# Reading a Mixed Surface: Mutations in a Nanobody Against a Bacterial Amidase

How does a binder grip a surface that is greasy in one place and charged in the next? This site poses that problem. Strands offer nonpolar side chains and backbone that can hydrogen-bond, while neighboring helices present acids, bases and more greasy residues. A good partner must match each patch without putting the wrong chemistry beside it.

The target is N-acetylmuramoyl-L-alanine amidase from Alphaproteobacteria, possibly one domain of it. Enzymes of this family cut the bond between sugar and peptide in bacterial cell walls.

Target sequence: MIERETTDTIVIHCADTPDDRDVDMATIKKWHVEERGWSDIGYHFVIRRNGLVEAGRDIKLSGAHARQVNGTSVGVCMVGKENFDPRQFESLRDTVQMLLKLYPDSKVIGHCDVEPKKPNCPGFDVSKWFNEAIPSIDRP

The binder is a nanobody, a single antibody domain that makes contact mainly through three loops, CDR1, CDR2 and CDR3. Its residues are numbered sequentially along the chain.

Starting design: EVQLVESGGGQVETGGSLRLSCQASGSTSGIIQTAWFRQRPGKEREFVATISRRGSYTTYGSSVKGRFTISRDNAKSTVYLQMNSLKPEDTAVYYCYALVLYRESWGQGTQVTVSS

Computed backbone of the complex, before any changes:
């Protein structure tokens, strides 16, 4: 696995799992490593249905979550498909705020914004969410 | 880096109460989320409770909901776990957990023993 030299993007994903099924980082890691043959989970962070945030792939390493930007982005996965819990959105806000302190000027986008073949990922309008949750006055 | 120190464990009878504390030190401004986990004898470590960075949401494991309360005192960089109506199955080592961007941090653990 390769370290990123630069980080300019934070990409928000969903796990594309049923909204009533709690999936954890260890399960996604098993899918990526054991079923897909990857060296590690593709996401850097996983936000479970109950709002618990779990670390995935080492944040310094290139991800395996968005082919076009794996080498320059951090991937954050919201467990679910389209109806996320308010606790997940709070955890996403806290995670993204902290990421922006480490990588100022990063774009915050949805998977669908960089991969047109994934039009439903993450299942909500990331730009609208981001501007409401972290308005420009609260950004680093 | 973040160091976590738990305290407040001990022995208590069934139905009793204990309050655990977790004091964070070091680069605490980098903490995304704080939580309690526990490891019961012969079991894997399991989630107990978490509190959001702003304190607006709390979440509990199903076996402790209604009996345990997580809270925080930001001035002391401390997170608490109030454990009421304790049962023998709550006997475990309780661990404080903090998620930071580069790594997870764990405390050393504190033993809670609930006797019948």
């Amino acid at each position: 696995m390769i370290e990123r030299e630069t980080t300019d993007t934070i990409v928000i994903h969903c796990a594309d799992t049923p909204d009533d099924r709690d999936v954890d980082m260890a399960t996604i890691k098993k899918w990526h490593v054991e079923e897909r043959g990857w060296s590690d989970i593709g996401y850097h962070f996983v936000i479970r249905r109950n709002g618990l945030v779990e670390a995935g792939r080492d944040i310094k390493l290139s991800g395996a979550h968005a082919r076009q930007v794996n080498g320059t982005s951090v991937g954050v996965c919201m467990v679910g498909k389209e109806n996320f819990d308010p606790r997940q959105f709070e955890s996403l806000r806290d995670t993204v705020q902290m990421l922006l302190k480490l990588y100022p000027d990063s774009k915050v986008i949805g998977h669908c914004d960089v991969e047109p073949k994934k039009p439903n990922c993450p299942g909500f309008d990331v730009s609208k969410w981001f501007n409401e949750a972290i308005p420009s006055i609260d950004r680093p | 880096e973040v160091q976590l120190v738990e305290s407040g464990g001990g022995q208590v009878e069934t139905g009793g109460s204990l309050r655990l504390s977790c004091q964070a030190s070091g680069s605490t401004s980098g903490i995304i989320q704080t939580a309690w986990f526990r490891q019961r004898p012969g079991k894997e470590r399991e989630f107990v409770a978490t509190i959001s960075r702003r304190g607006s949401y709390t979440t509990y494991g199903s076996s402790v909901k209604g009996r345990f309360t997580i809270s925080r005192d930001n001035a002391k960089s401390t997170v608490y776990l109030q454990m009421n109506s304790l049962k023998p199955e709550d006997t475990a080592v309780y661990y404080c957990y903090a998620l930071v961007l580069y790594r997870e941090s764990w405390g050393q653990g504190t033993q809670v023993t609930v006797s019948s």

Every structure and binding outcome here is a model's plausible estimate; none has been measured. Each new design is made from the working design, the best so far, and replaces it only if it is predicted to bind better.

## Ile32 to Lys with Arg54 to Gln

In CDR1, Ile32 lies against the target's Asp94, Thr95 and Met98. In CDR2, Arg54 lies against the target's Arg93, which has the same charge. What happens if Ile32 becomes Lys and Arg54 becomes Gln?

Prediction: a large predicted loss, so the working design stays as it is. The model cannot place this design reliably, so its new contacts can't be read. Lys32 gives up a nonpolar side chain beside Met98, which may matter, but the two mutations are not separated.

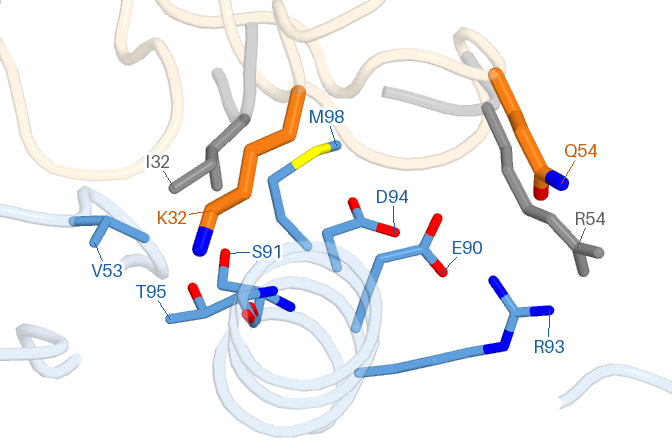
Ile32 to Lys and Arg54 to Gln, laid onto the earlier design's pose, with the old side chains gray, the new ones orange and target residues including Glu90, Arg93, Asp94 and Met98 blue. These views use one predicted model apiece and draw its polar contacts as dashes; the description keeps to bonds found in a majority of the models.

## Arg54 to His with Ser56 to Pro

Both positions are in CDR2, where Ser56 hydrogen-bonds to the target's Glu90. How does the design fare with His54 and Pro56?

Prediction: binding is expected to weaken greatly, and neither mutation is kept. His54 makes only light contact with the helix around Arg93, and Pro56 makes no lasting contact. The binder's Gly55 backbone picks up a hydrogen bond to Glu90, but Tyr97 in CDR3 loses its bond to the backbone of the target's Val53. Proline's side chain cannot hydrogen-bond, which probably explains the loss of the Ser56 contact, if not the whole result.

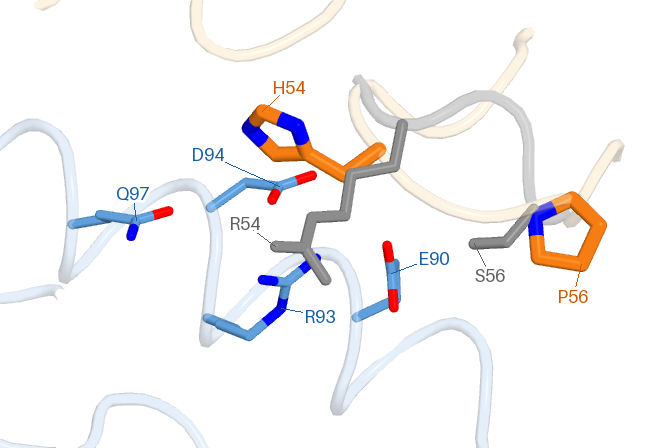
Arg54 to His and Ser56 to Pro near the target's Glu90, Arg93, Asp94 and Gln97.

## Arg53 to Tyr with Arg54 to Asn

Arg53, also in CDR2, lies against the target's Asp94 but sits near Lys101, a like charge. Could Tyr53 and Asn54 serve better than two arginines?

Prediction: a large predicted loss, and both arginines remain. No dependable placement emerges for either new side chain. One possible reason is that Tyr53 lacks the positive charge that suits Asp94, though the contacts cannot confirm it.

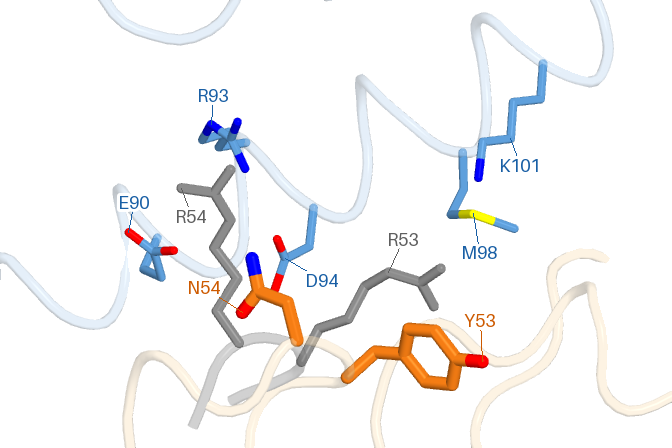
Arg53 to Tyr and Arg54 to Asn near the target's Glu90, Arg93, Asp94, Met98 and Lys101.

## Tyr57 to Trp

Tyr57, in CDR2, rests against the target's Arg87 and Glu90. What does a larger aromatic ring do here?

Prediction: a clear predicted gain, and Trp57 joins the working design. It keeps Arg87, reaches the target's Gly51 and hydrogen-bonds to Glu90. Tyr102 in CDR3 gives up its contact with the target's Ile59. Since this mutation is made alone, the gain belongs to it, and the broader aromatic surface is a likely reason.

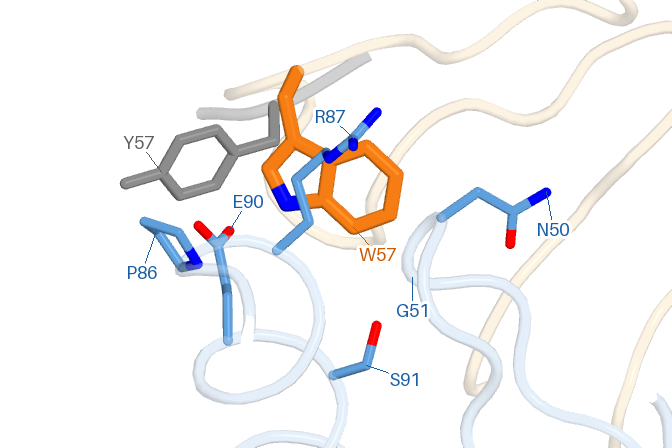
Tyr57 to Trp near the target's Asn50, Gly51, Arg87 and Glu90.

## Leu99 to Asn with Leu101 to Tyr

These two CDR3 leucines face the greasy patch. The binder's Leu99 touches the target's Phe45, Val53 and Ala55; its Leu101 touches the target's Phe45, Ile59, Met98, Leu99 and Leu102. Can Asn99 and Tyr101 replace them?

Prediction: the design is expected to bind far less well, so both leucines stay. Asn99 gains a hydrogen bond to the backbone of Val53 but loses Ala55, while Tyr101 keeps only Met98 and Leu102. Ile32 gains contacts with Phe45 and Val53, yet the binder's Glu104 leaves Ala55. More polar side chains probably suit this greasy patch less well, though the pair hides each one's share.

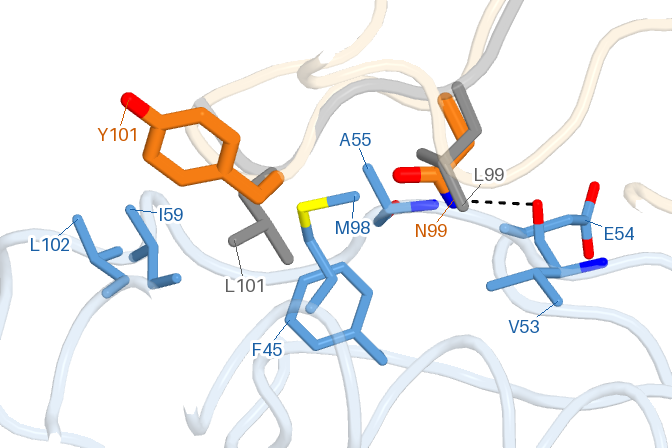
Leu99 to Asn and Leu101 to Tyr near the target's Phe45, Val53, Ala55, Ile59, Met98 and Leu102.

## Ser56 to Arg with Tyr97 to Pro

Ser56 hydrogen-bonds to the target's Glu90, and Tyr97 to the backbone of Val53. What follows if they become Arg and Pro?

Prediction: a steep predicted loss, with neither mutation carried forward. Arg56 rests against Glu90, but Pro97 has no lasting contact. Arg53 moves away from the like charge of Lys101, and Ile32 reaches Phe45; Glu104 loses its hydrogen bond to the backbone of Ala55. The missing Tyr97 bond is a plausible cost, since proline has no hydroxyl, but the pair does not isolate it.

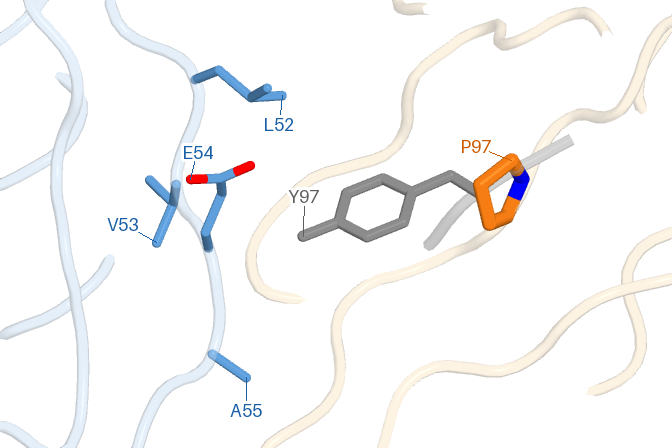
Tyr97 to Pro near the target's Leu52, Val53, Glu54 and Ala55.

## Arg53 to Leu with Thr59 to Asp

Thr59, at the far end of CDR2, hydrogen-bonds to the target's Arg87 and to the backbone of Asn50. Would Asp59, paired with Leu53, hold this corner better?

Prediction: despite some attractive contacts, a large predicted loss; the working design is unchanged. Asp59 forms a salt bridge with Arg87 and still bonds to Asn50, while Leu53 stays against Asp94 without Arg53's like charge near Lys101. Elsewhere, Gln33 loses its bond to the backbone of Gly51, and the binder's Leu101 loses Ile59. These changes do not clearly explain so large a drop.

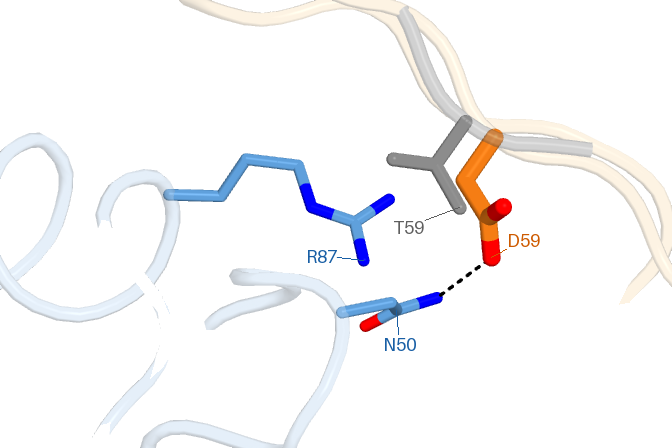
Thr59 to Asp near the target's Asn50 and Arg87.

## Ser56 to Ala with Leu99 to Gln

One mutation shortens a polar CDR2 side chain; the other makes a greasy CDR3 side chain polar. How does the target receive Ala56 and Gln99?

Prediction: much weaker binding is expected, and both mutations are dropped. Ala56 cannot make Ser56's hydrogen bond to Glu90. Gln99 loses Phe45 but keeps Val53 and Ala55, adding a hydrogen bond to the backbone of Ala55. Glu104 loses its own contacts with Ala55. Polarity at position 99 may be a poor match for the greasy patch, but Ala56 could also contribute.

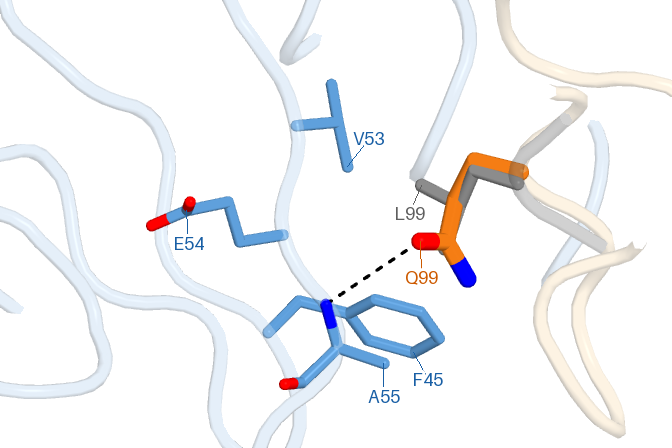
Leu99 to Gln near the target's Phe45, Val53, Glu54 and Ala55.

## Tyr97 to Phe with Leu99 to Gly

Phe97 keeps the aromatic ring of Tyr97 without its hydroxyl, and Gly99 removes a whole side chain. Is what remains enough?

Prediction: a large predicted loss, leaving Tyr97 and Leu99 in place. The hydrogen bond from Tyr97 to the backbone of Val53 disappears, leaving Phe97 in light contact with Leu52 and Val53. Gly99 makes no lasting contact. The lost hydroxyl and the lost greasy surface are both reasonable suspects, and this design cannot divide the blame.

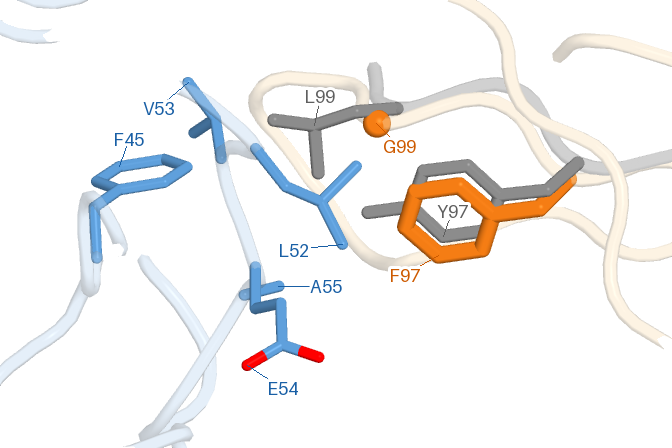
Tyr97 to Phe and Leu99 to Gly near the target's Phe45, Leu52, Val53 and Ala55.

## Gly30 to Ser with Gln33 to Leu

In CDR1, Gly30 only grazes the target's Met98. Gln33 hydrogen-bonds to the backbone of Gly51 and Val53 and lies against Leu52 and Val53. Would Leu33, alongside Ser30, suit the strand?

Prediction: a severe predicted loss, so neither mutation advances. Ser30 touches Met98 as lightly as Gly30 does. Leu33 keeps Leu52 but loses Val53 and both backbone bonds. Leucine's side chain cannot hydrogen-bond, which likely matters here, although the two mutations come together.

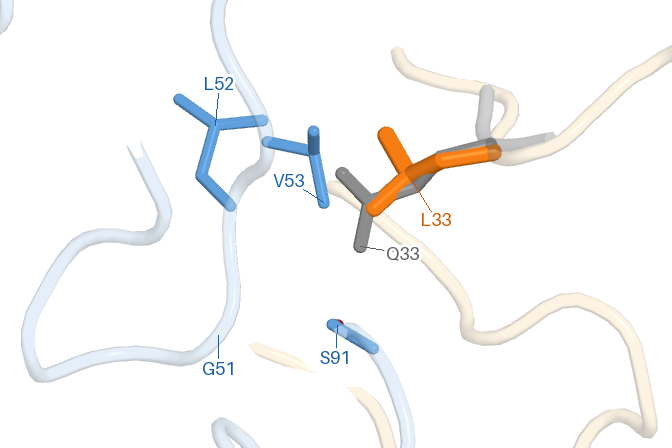
Gln33 to Leu near the target's Gly51, Leu52, Val53 and Ser91.

## Ser29 to Val with Trp57 to Lys

Ser29, in CDR1, makes slight contact with Met98, while Trp57 lies against Gly51 and Arg87 and hydrogen-bonds to Glu90. What if they become Val and Lys?

Prediction: binding is expected to fall sharply, and Trp57 stays. Val29's light contact is the same as before. Lys57 touches the target's Pro86, Arg87 and Glu90 but loses Gly51 and the hydrogen bond. Ser52 gains a bond to Glu90, which does not rescue the design. Placing a positive charge against Arg87 is probably unfavorable, though Val29 is not ruled out as a contributor.

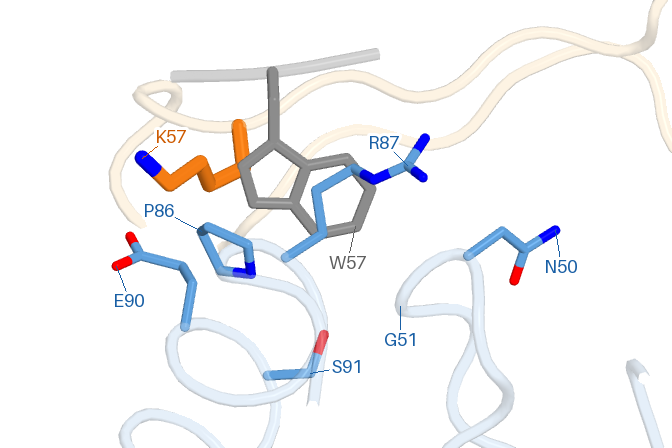
Trp57 to Lys near the target's Gly51, Pro86, Arg87 and Glu90.

## Ala35 to Tyr

Ala35, in CDR1, only brushes the target's Leu52. Can a large aromatic side chain make more of this position?

Prediction: a large predicted loss, and Ala35 remains. Tyr35 itself looks productive, resting against Leu52 and hydrogen-bonding to the backbone of Val53. Its neighbors pay, however: Gln33 loses Leu52, Trp57 its bond to Glu90, and Tyr97 its bond to the backbone of Val53. The added bulk probably disturbs contacts that were already working. This mutation is alone, so the loss is its own.

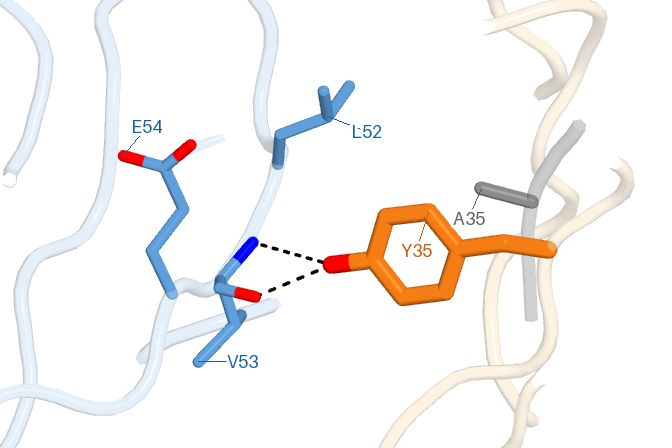
Ala35 to Tyr near the target's Leu52, Val53 and Glu54.

## Gly30 to Asp with Leu101 to Tyr

Asp30 brings a charge to the edge of CDR1, and Tyr101 brings a larger, more polar side chain to CDR3. Does the site accept them?

Prediction: the design is expected to lose much of its binding, and the working design holds. Asp30 still only grazes Met98. Tyr101 keeps Met98 and Leu102 but gives up the target's Phe45, Ile59 and Leu99. Tyrosine's size and polarity may fit this pocket of contacts poorly, but the effect of Asp30 is not separated.

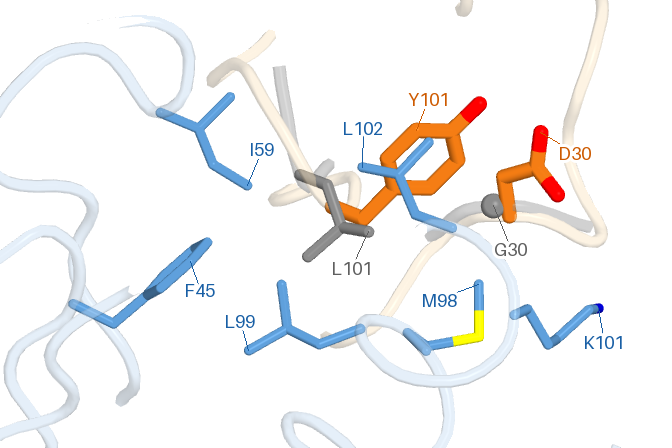
Gly30 to Asp and Leu101 to Tyr near the target's Phe45, Ile59, Met98, Leu99 and Leu102.

## Leu99 to Ala with Glu104 to Pro

Here the binder's Leu99 shrinks, and Glu104, which rests against Ala55 and hydrogen-bonds to its backbone, becomes Pro. Is less side chain, and less charge, a help?

Prediction: a clear predicted gain, and both mutations enter the working design. Ala99 touches only Val53, and Pro104 keeps Ala55 without the hydrogen bond. In return, Ile32 reaches Phe45 and Val53, and Tyr97 gains a bond to the backbone of Ala55; the binder's Leu101 loses Phe45. Two nonpolar side chains probably suit this greasy stretch, but the credit belongs to the pair.

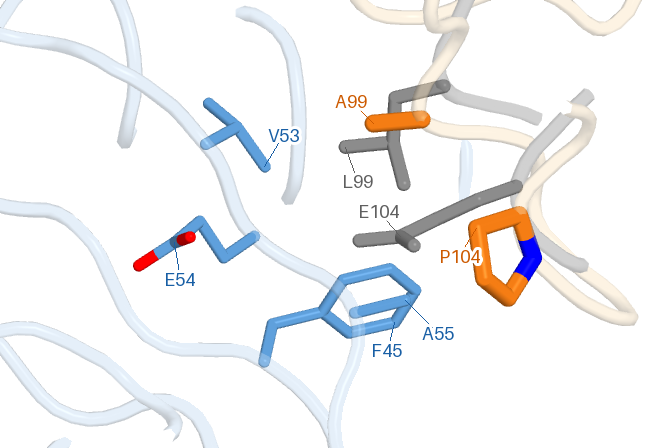
Leu99 to Ala and Glu104 to Pro near the target's Phe45, Val53, Glu54 and Ala55.

## Gln33 to Phe with Arg53 to Pro

Gln33 bonds to the strand backbone and to the target's Ser91; Arg53 lies against Asp94. What do Phe33 and Pro53 offer instead?

Prediction: a large predicted loss, with both original residues retained. The model gives no trustworthy placement, so new contacts cannot be compared. Phenylalanine's side chain cannot replace Gln33's hydrogen bonds, a likely cost, but Pro53 may matter too.

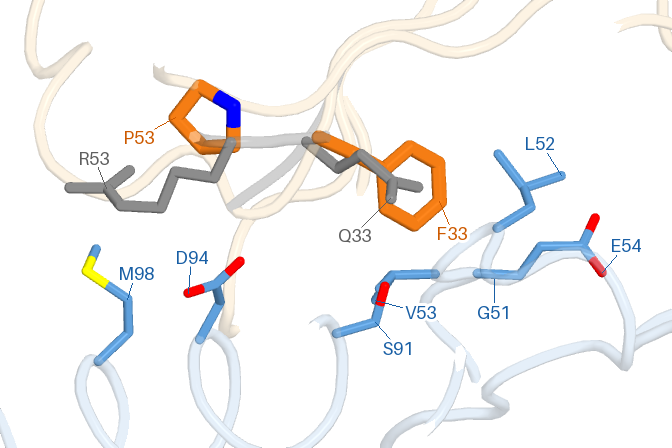
Gln33 to Phe and Arg53 to Pro, laid onto the earlier design's pose, near the target's Gly51, Val53, Ser91, Asp94 and Met98.

## Leu101 to Val with Arg103 to Gly

The binder's Leu101 now touches the target's Met98, Leu99 and Leu102, while Arg103 has no lasting contact. What do a slightly smaller greasy residue and a glycine do to CDR3?

Prediction: a clear predicted gain, and Val101 and Gly103 are carried forward. Val101 keeps Met98 and Leu99 but releases Leu102, and Gly103 lightly meets Ala55. Valine preserves the nonpolar character of the position, yet the contacts alone do not explain the improvement, nor which mutation supplies it.

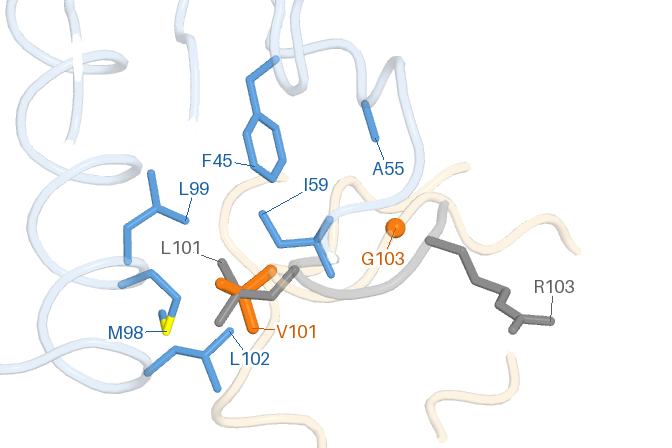
Leu101 to Val and Arg103 to Gly near the target's Phe45, Ala55, Met98, Leu99 and Leu102.

## Ile32 to Leu with Gln33 to Glu

Both mutations look modest: Leu32 is an isomer of Ile32, and Glu33 is close to Gln33 in size but negatively charged. Does the site notice?

Prediction: a large predicted loss, so Ile32 and Gln33 stay. Leu32 loses Phe45 and Thr95. Glu33 keeps its bond to Ser91 but loses those to the backbone of Gly51 and Val53, and it now sits near Asp94. Repulsion between these like charges is a probable reason, though Leu32 may add to the loss.

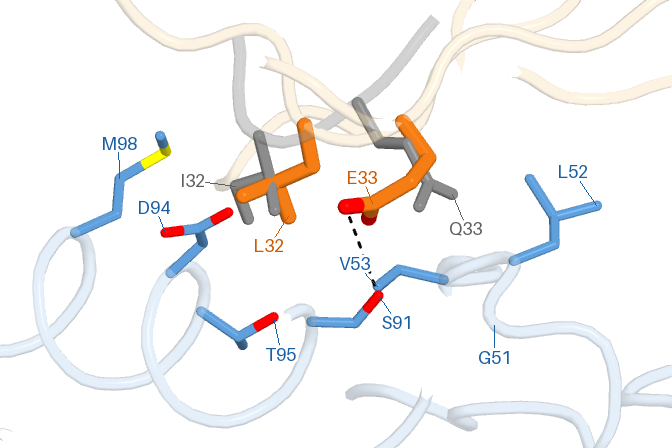
Ile32 to Leu and Gln33 to Glu near the target's Gly51, Val53, Ser91, Asp94 and Met98.

## The best design

The best design carries Tyr57 to Trp, Leu99 to Ala, Leu101 to Val, Arg103 to Gly and Glu104 to Pro. Against the starting design it shows a large predicted gain, and the model is confident of its interface.

Final design: EVQLVESGGGQVETGGSLRLSCQASGSTSGIIQTAWFRQRPGKEREFVATISRRGSWTTYGSSVKGRFTISRDNAKSTVYLQMNSLKPEDTAVYYCYAAVVYGPSWGQGTQVTVSS

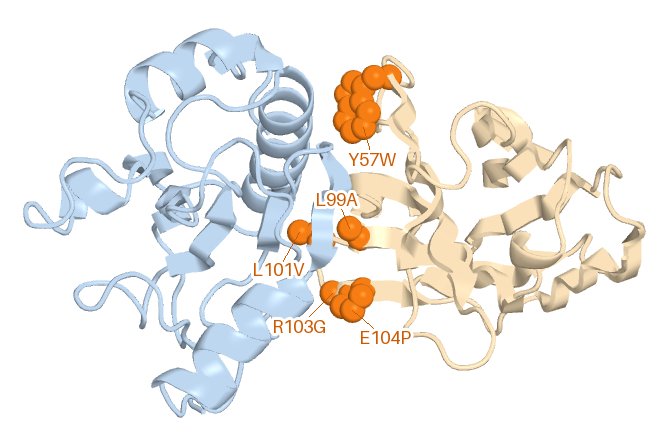
The whole final complex, with the target pale blue, the binder pale orange and the side chains that differ from the start shown as orange spheres.

## What this target wants from a binder

The predictions favor a neutral, hydrogen-bonding side chain at position 33. Gln33 serves the backbone of the target's Gly51 and Val53, and designs with Leu, Phe or Glu there all lose heavily, though always with a second mutation. Tyr97 works the same strand, and both designs that remove its hydroxyl lose.

At position 57 a broad aromatic is favored: Trp beats Tyr in a clean comparison, while Lys appears in a losing pair. Position 35 is best left small, since Tyr there, tested alone, costs neighboring contacts.

CDR3 should meet the greasy patch with compact, nonpolar side chains. Ala99 and Val101 appear in gains, while Asn, Gln or Gly at 99 and Tyr at 101 appear only in losses. Pro104 and Gly103 also belong to winning pairs, so their own shares remain unknown. Ile32 is the safer choice beside Met98, as Lys and Leu both come with losses.

In CDR2, keeping Arg53, Arg54, Ser56 and Thr59 is favored, as every design that changes them loses. The evidence is softer here, because each change comes with another, and the arginines sit near like charges on the target. The broader caution is to avoid new charge beside a like charge, polarity in the greasy patch, and bulk that disturbs working neighbors. A new contact, even a salt bridge, does not guarantee a predicted gain.